# Side-chain replacements in a nanobody against a Fis-like protein

The target was a putative Fis-like DNA-binding protein from Betaproteobacteria.

Target sequence: MKTIPIAESVRANLQKYLDDLQGIPPTNLHAMLMAAVEKPLLEFVLERTGNNQSLASQWLGIHRNTLRKKMQEQDLLL

Starting nanobody, numbered sequentially along the chain: QVQLQESGGGLVQAGGSLRLSCAASGSITRFFNNGWYRQAPGKQREFVAISQRDGTYYAGSVKGRFTISRDNAKNTVYLQMNSLEPEDTAVYYCNVFEGLDGYWGQGTQVTVSA

Predicted structure:
């Protein structure tokens, strides 16, 4: 499996986004990037832990209540 | 994934109006930005309008004539085009961003006759 360094991927995606804006200043990059990264992170960990939120929270290093809130925000509650 | 479908294009005489619609296949409240671009024959695709969290921006050539808006209940983004000119003739594309991933419709033809 080939991988791309995360920093390279972030820079490439941000550059493409700025190109699409055609000179309009961006205003929300932090929220856009964090959302783009967090959803696949949660999906990966939930898949590997069989949707066990207690175990997933341990893998993620966050409290269960925090994980549940993030899952609601990303529409991942089953 | 996210699918976008534009409608509302067509043929109109100069000075007329059209309203373009862009229906999204998911809740549009999760999209950070939405916008409209256009591409005339032989030209590169150009920005028309974009709605960001801090406001709405328009290309200078359409400012005051075009208005972008959205209806969250219908999951639809709109472009109201008034005082159309032959130079507005192009294929119009809507787009949205989920995170940094951009999604584009297939486009709708707008033709403005003199």
């Amino acid at each position: 499996m080939k991988t791309i360094p995360i920093a390279e991927s972030v820079r490439a995606n941000l550059q493409k986004y700025l190109d699409d804006l055609q000179g309009i200043p961006p205003t929300n990059l932090h929220a856009m990037l964090m959302a783009a990264v967090e959803k696949p992170l949660l999906e990966f960990v939930l898949e590997r832990t069989g949707n066990n939120q207690s175990l997933a929270s341990q893998w993620l290093g966050i409290h269960r209540n925090t994980l549940r809130k993030k899952m609601q925000e990303q529409d991942l509650l089953l | 994934q996210v699918q976008l479908q534009e409608s509302g294009g067509g043929l109109v005489q100069a000075g007329g109006s059209l309203r373009l619609s862009c229906a999204a296949s998911g809740s549009i409240t999760r999209f950070f930005n939405n916008g409209w671009y256009r591409q005339a024959p032989g030209k590169q695709r150009e920005f028309v309008a974009i709605s960001q969290r801090d406001g709405t921006y328009y290309a200078g050539s359409v400012k005051g004539r075009f208005t972008i808006s959205r209806d969250n209940a219908k999951n639809t983004v709109y472009l109201q085009m008034n005082s159309l000119e032959p130079e507005d003739t192009a294929v119009y594309y809507c787009n949205v961003f989920e995170g940094l991933d951009g999604y584009w419709g297939q486009g709708t033809q707008v033709t403005v006759s003199a």

All structures and binding outcomes here are computational predictions, and none was measured.

## 1. N33L/Y57A

The starting nanobody served as the first template. Its Asn33 in CDR1 hydrogen-bonded to the target's Tyr17, and its Tyr57 in CDR2 lay against target Ile24. Replacing both ranked far lower, and the variant could not be placed reliably on the target. Losing a polar partner and an aromatic surface together probably cost too much, though their shares could not be separated.

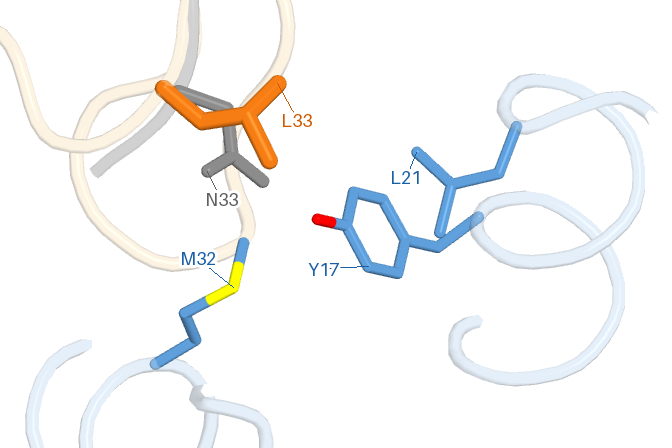
N33L overlaid on the earlier pose near target Tyr17, Leu21 and Met32, with the old side chain gray, the new one orange and target residues blue. These views use one predicted model apiece and draw its polar contacts as dashes; the text follows the consensus of the predictions, so the two can differ.

## 2. R53E

Arg53 in CDR2 rested against the target's loop residue Asn28. Reversing its charge left the prediction about level, so the template stayed. Glutamate touched the same neutral asparagine, suggesting that charge mattered little here.

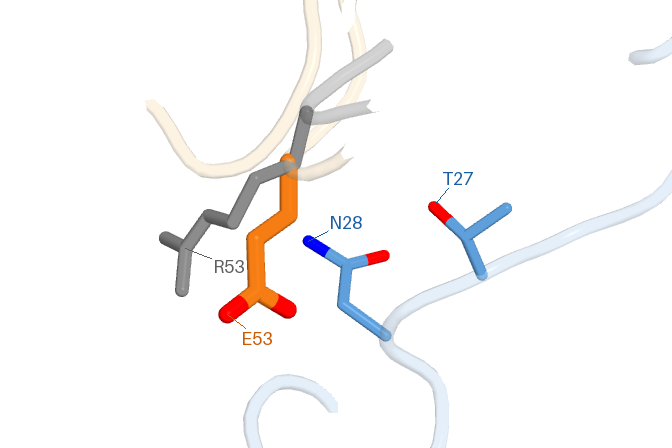
R53E beside target Thr27 and Asn28.

## 3. Q52F

CDR2's Gln52 hydrogen-bonded to the backbone of target Pro25. The calculation had no real preference for phenylalanine, which was not kept. The ring met target Leu21, Ile24 and Thr27, but the hydrogen bond went, and binder Arg53 and Asp54 lost their contacts with Asn28 and Thr27. The gains and losses plausibly cancelled.

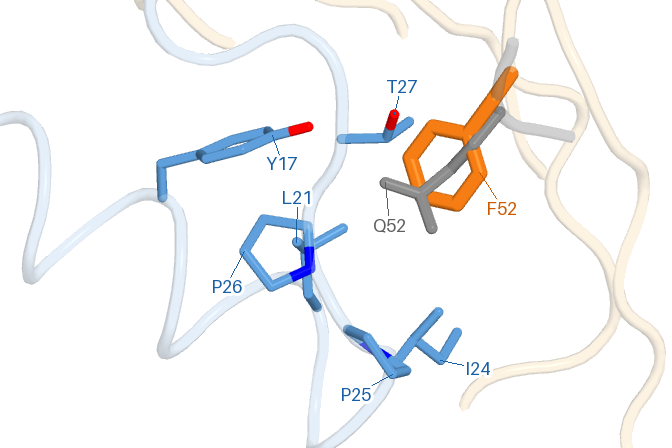
Q52F among target Tyr17, Leu21, Ile24, Pro25, Pro26 and Thr27.

## 4. F97W/L100F

In CDR3, Phe97 touched target Tyr17, Asp20 and Met32, while Leu100 nestled among Asn13, Leu14, Tyr17, Met32 and Leu33. Enlarging both made little difference to the ranking, and neither was retained. Phe100 additionally reached target Leu29, whereas Trp97 lost Met32. This largely hydrophobic patch seemed to accept extra bulk without rewarding it.

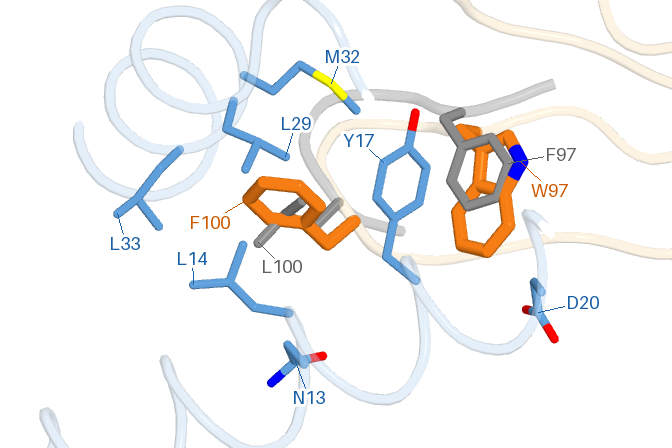
F97W/L100F with target Asn13, Leu14, Tyr17, Asp20, Leu29, Met32 and Leu33.

## 5. N33W

Tryptophan replaced Asn33, the binder's hydrogen-bond partner for target Tyr17. The modelled interaction got weaker, and the variant was dropped. No dependable binding geometry emerged, but a large, rigid indole may have been hard to fit beside the tyrosine.

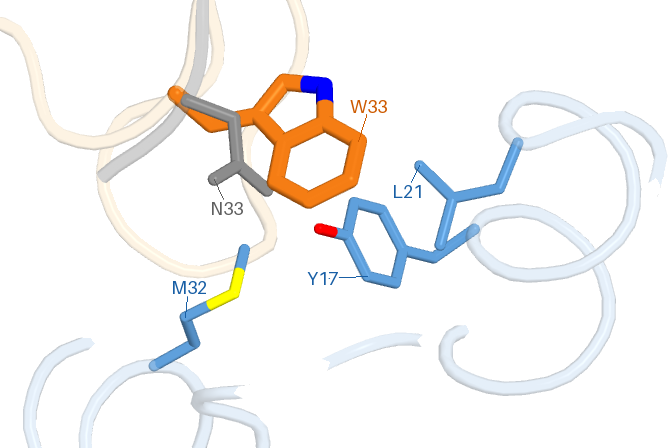
N33W overlaid on the earlier pose near target Tyr17, Leu21 and Met32.

## 6. Y57L

Binder Tyr57, which covered target Ile24, became leucine. This was disfavored by the calculation, so tyrosine stayed. The variant's placement was uncertain, but hydrophobicity alone appeared insufficient: the ring's reach or flat face may have suited this loop better.

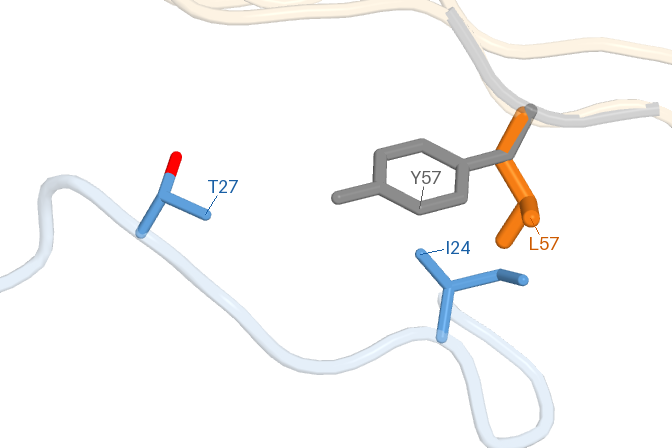
Y57L overlaid on the earlier pose beside target Ile24 and Thr27.

## 7. Y57K/L100F

Lysine replaced Tyr57 next to target Ile24, and phenylalanine replaced Leu100 in the patch around target Leu14 and Leu33. The pair came out behind in the prediction, with no trustworthy model of the complex. Phe100 had been tolerated alongside Trp97, so losing Tyr57 was the likelier cause, although this variant did not isolate it.

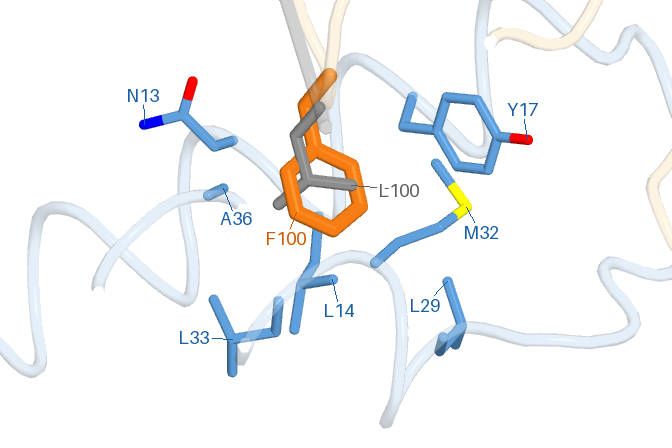
L100F near target Asn13, Leu14, Tyr17, Leu29, Met32, Leu33 and Ala36.

## 8. N33D

Asn33, hydrogen-bonded to target Tyr17, was exchanged for the similarly sized aspartate. This was expected to enhance affinity, and the variant became the template. Asp33 kept the hydrogen bond and also pressed against the tyrosine. A carboxylate is a good acceptor for a phenolic hydroxyl, and the closer fit may have helped too.

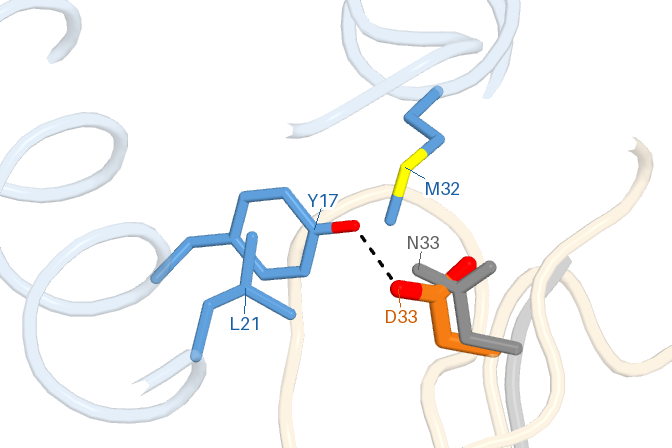
N33D with target Tyr17, Leu21 and Met32.

## 9. F32Y

Phe32 in CDR1 lay across Ala31, Met32 and Ala35 on a target helix. Adding a hydroxyl ranked lower, and phenylalanine was retained. Tyr32 kept Ala31 and Met32 but traded Ala35 for Asn28, while binder Ile50 came away from target Leu21. That shift, more than the hydroxyl itself, may have been the cost.

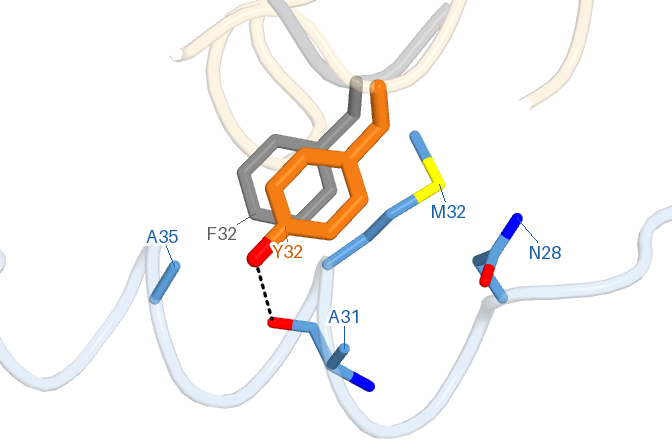
F32Y against target Asn28, Ala31, Met32 and Ala35.

## 10. G99V

Valine was introduced at Gly99 in CDR3, which only grazed target Met32, Ala35 and Ala36. The modelled interaction became much weaker, and glycine stayed. No reliable complex was obtained. A branched side chain probably had too little room against the helix, or it strained the CDR3 backbone.

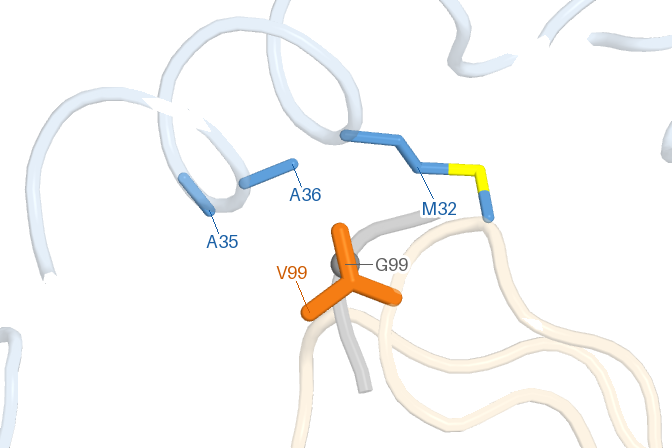
G99V facing target Met32, Ala35 and Ala36.

## 11. F32G/D54E

This variant removed the Phe32 ring from target Ala31, Met32 and Ala35, and lengthened CDR2's Asp54, which touched target Thr27. It was expected to reduce affinity and was set aside. Glu54 still met Thr27, but Gly32 made no consistent contact. Binder Ile50 lost target Leu21, and in the framework Arg45 lost its backbone hydrogen bond to target Gln22, while Tyr37 took over from Phe47 in resting against that residue. The missing ring was the more plausible cause, though it was not tested alone.

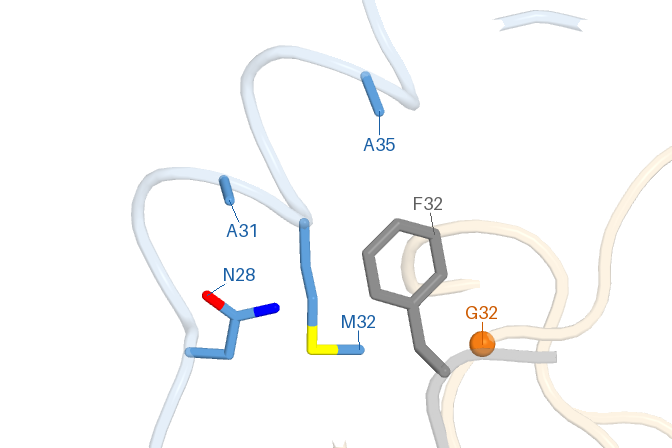
F32G near target Asn28, Ala31, Met32 and Ala35.

## 12. D54K/F97Y

In the template, Asp54 touched target Thr27, and Phe97 lay against target Tyr17 and Met32. With lysine and tyrosine in their places, the variant came out ahead in the prediction and became the new template. Lys54 simply kept the Thr27 contact. Tyr97 preserved the ring's contacts and also reached target Asp20, forming a hydrogen bond. That bond was an attractive explanation, but neither replacement was tried separately.

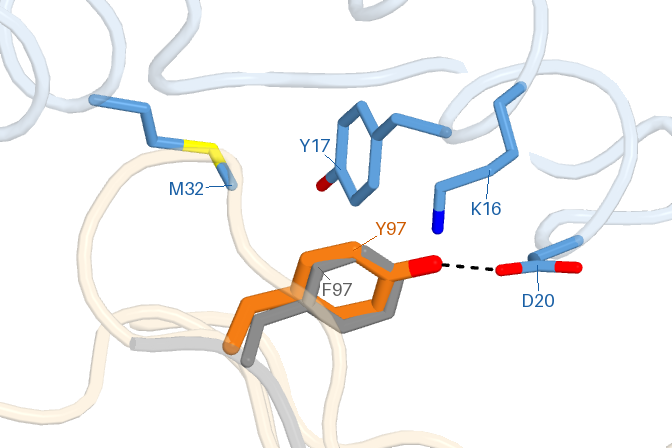
F97Y with target Lys16, Tyr17, Asp20 and Met32.

## 13. R53E

Arg53 now only brushed target Asn28, and glutamate was tried in this setting. The ranking hardly moved, so arginine remained. Glu53 did hydrogen-bond to Asn28, but a peripheral bond may gain little over bonding to water.

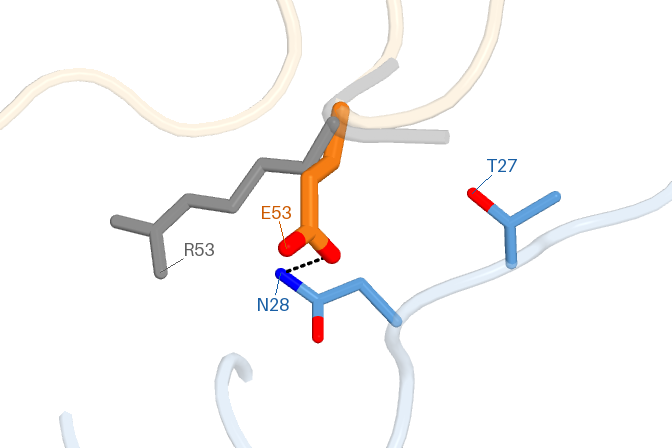
R53E next to target Thr27 and Asn28.

## 14. G99A

Gly99, still just skimming target Met32, Ala35 and Ala36, received a methyl group. Predicted affinity was essentially unchanged, and the template was kept. Ala99 settled against Ala35 and Ala36. Together with the valine result, this suggested room for only a very small side chain.

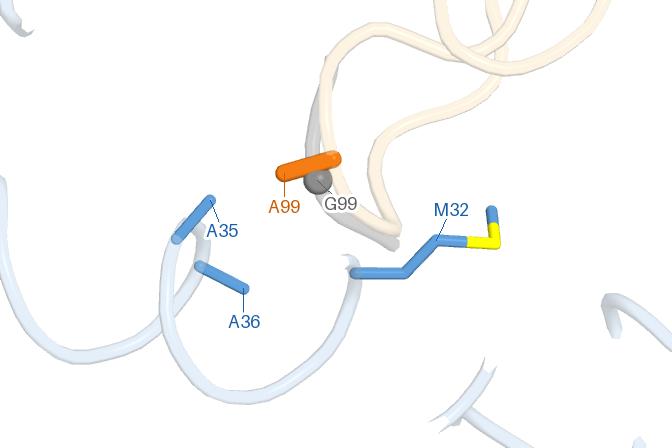
G99A opposite target Met32, Ala35 and Ala36.

## 15. F32Y/R53E

Tyrosine replaced Phe32 on target Ala31, Met32 and Ala35, while glutamate replaced Arg53 at the fringe of target Asn28. The calculation put this pair about even with the template, and it was not adopted. Glu53 leaned on Asn28, and this time Tyr32 kept all of phenylalanine's contacts. Tyrosine thus seemed tolerable when the ring stayed in place, although the contacts did not reveal why it stayed here.

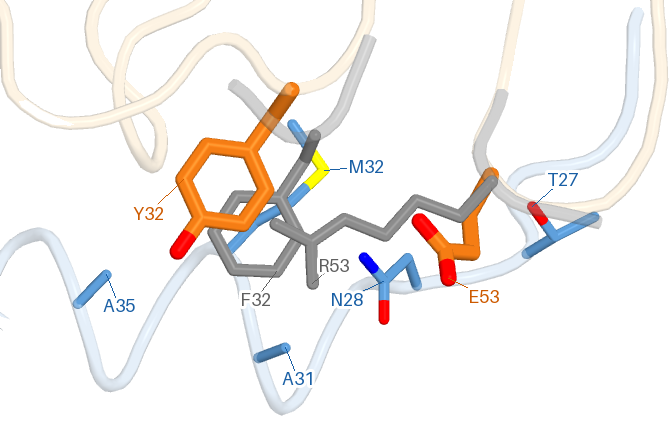
F32Y/R53E with target Thr27, Asn28, Ala31, Met32 and Ala35.

## 16. Y57A/L100H

Alanine replaced Tyr57 over target Ile24, and histidine replaced Leu100 among target Leu14, Tyr17, Met32 and Leu33. The combination was strongly disfavored by the calculation and was discarded. Its position on the target could not be resolved. Every variant lacking Tyr57 had fallen behind, and a polar imidazole in a greasy patch may have added to the penalty.

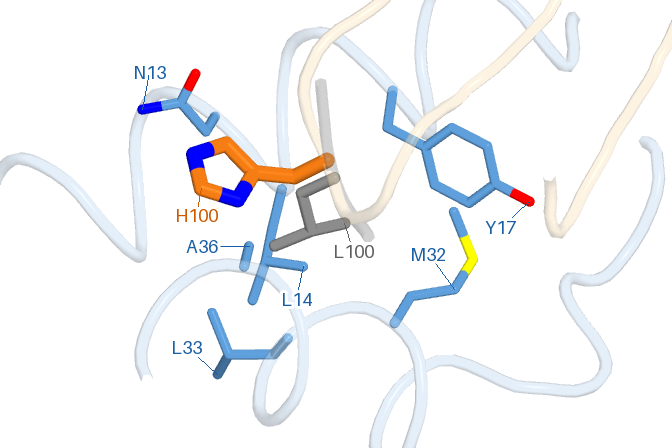
L100H near target Asn13, Leu14, Tyr17, Met32, Leu33 and Ala36.

## 17. E98I

Glu98 in CDR3 formed a salt bridge with target Lys39. Isoleucine ranked much the same, and glutamate was left in place. Ile98 made no lasting contact, so the salt bridge apparently contributed little, as is common for exposed ion pairs.

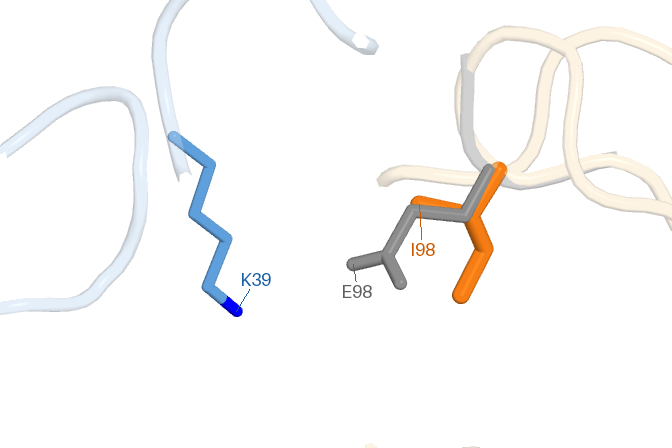
E98I beside target Lys39.

## 18. D33K

Binder Asp33, which lay against target Tyr17 and hydrogen-bonded to it, became lysine. The modelled interaction got stronger, and the replacement was kept. Lys33 gave up the hydrogen bond but stretched along target Tyr17 and Leu21. Binder Arg30 gained a hydrogen bond to the backbone of target Glu73 and contacts with Gln74 and Asp75. Meanwhile, binder Tyr37, Ile50 and Lys54 stopped resting against Asp20, Ile24 and Thr27, respectively.

Since both aspartate and lysine helped, neither a particular charge nor the hydrogen bond seemed essential. Lysine's flexible stem may have supplied contact while letting CDR1 settle differently.

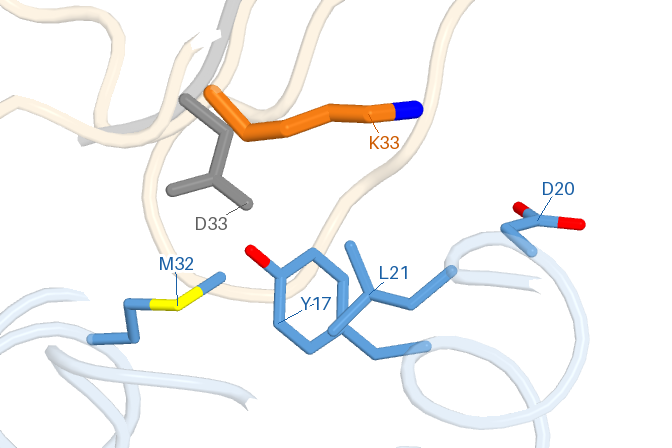
D33K with target Tyr17, Asp20, Leu21 and Met32.

## The final design

The best design overall carried N33K/D54K/F97Y. It ranked far higher than the start, and its predicted interface was moderately confident.

Final sequence: QVQLQESGGGLVQAGGSLRLSCAASGSITRFFKNGWYRQAPGKQREFVAISQRKGTYYAGSVKGRFTISRDNAKNTVYLQMNSLEPEDTAVYYCNVYEGLDGYWGQGTQVTVSA

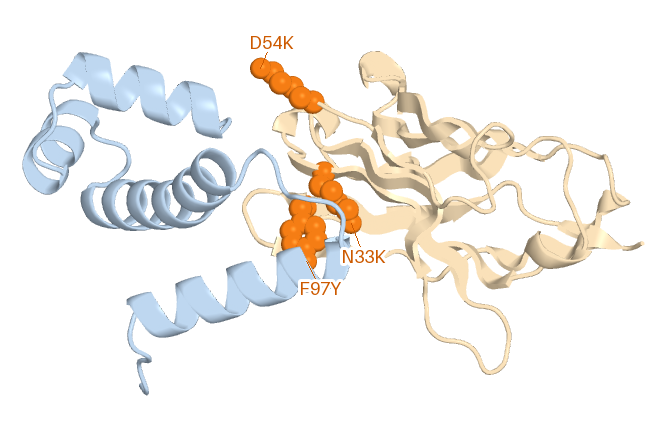
The final complex, with the target pale blue, the binder pale orange and the side chains that differ from the start shown as orange spheres.

## What this target wants from a binder

The predictions favored covering the target's helical surface around Tyr17 and Met32. That meant an aromatic ring at binder position 32, preferably phenylalanine, and a hydrophobic residue such as leucine at 100. Tyr97 added a hydrogen bond to target Asp20, though its benefit was seen only together with Lys54. Position 33 did best with lysine, followed by aspartate, both polar-tipped and less bulky than tryptophan.

Along the target loop, the calculation favored keeping binder Tyr57 over Ile24. Framework Arg45 and Phe47 hydrogen-bonded to target Gln22, and Tyr37 to the Asp20 backbone. Binder Arg30 formed a salt bridge with target Asp75 despite lying near the like-charged Lys39. These framework residues and Arg30 were never varied, so their importance remained untested. Positions 52, 53 and 98 tolerated the replacements tried.

The predictions argued against replacing Tyr57, putting tryptophan at 33, or going beyond glycine or alanine to a branched residue at 99. Leucine at 33, glycine at 32 and histidine at 100 also looked unpromising, but each appeared only alongside another replacement.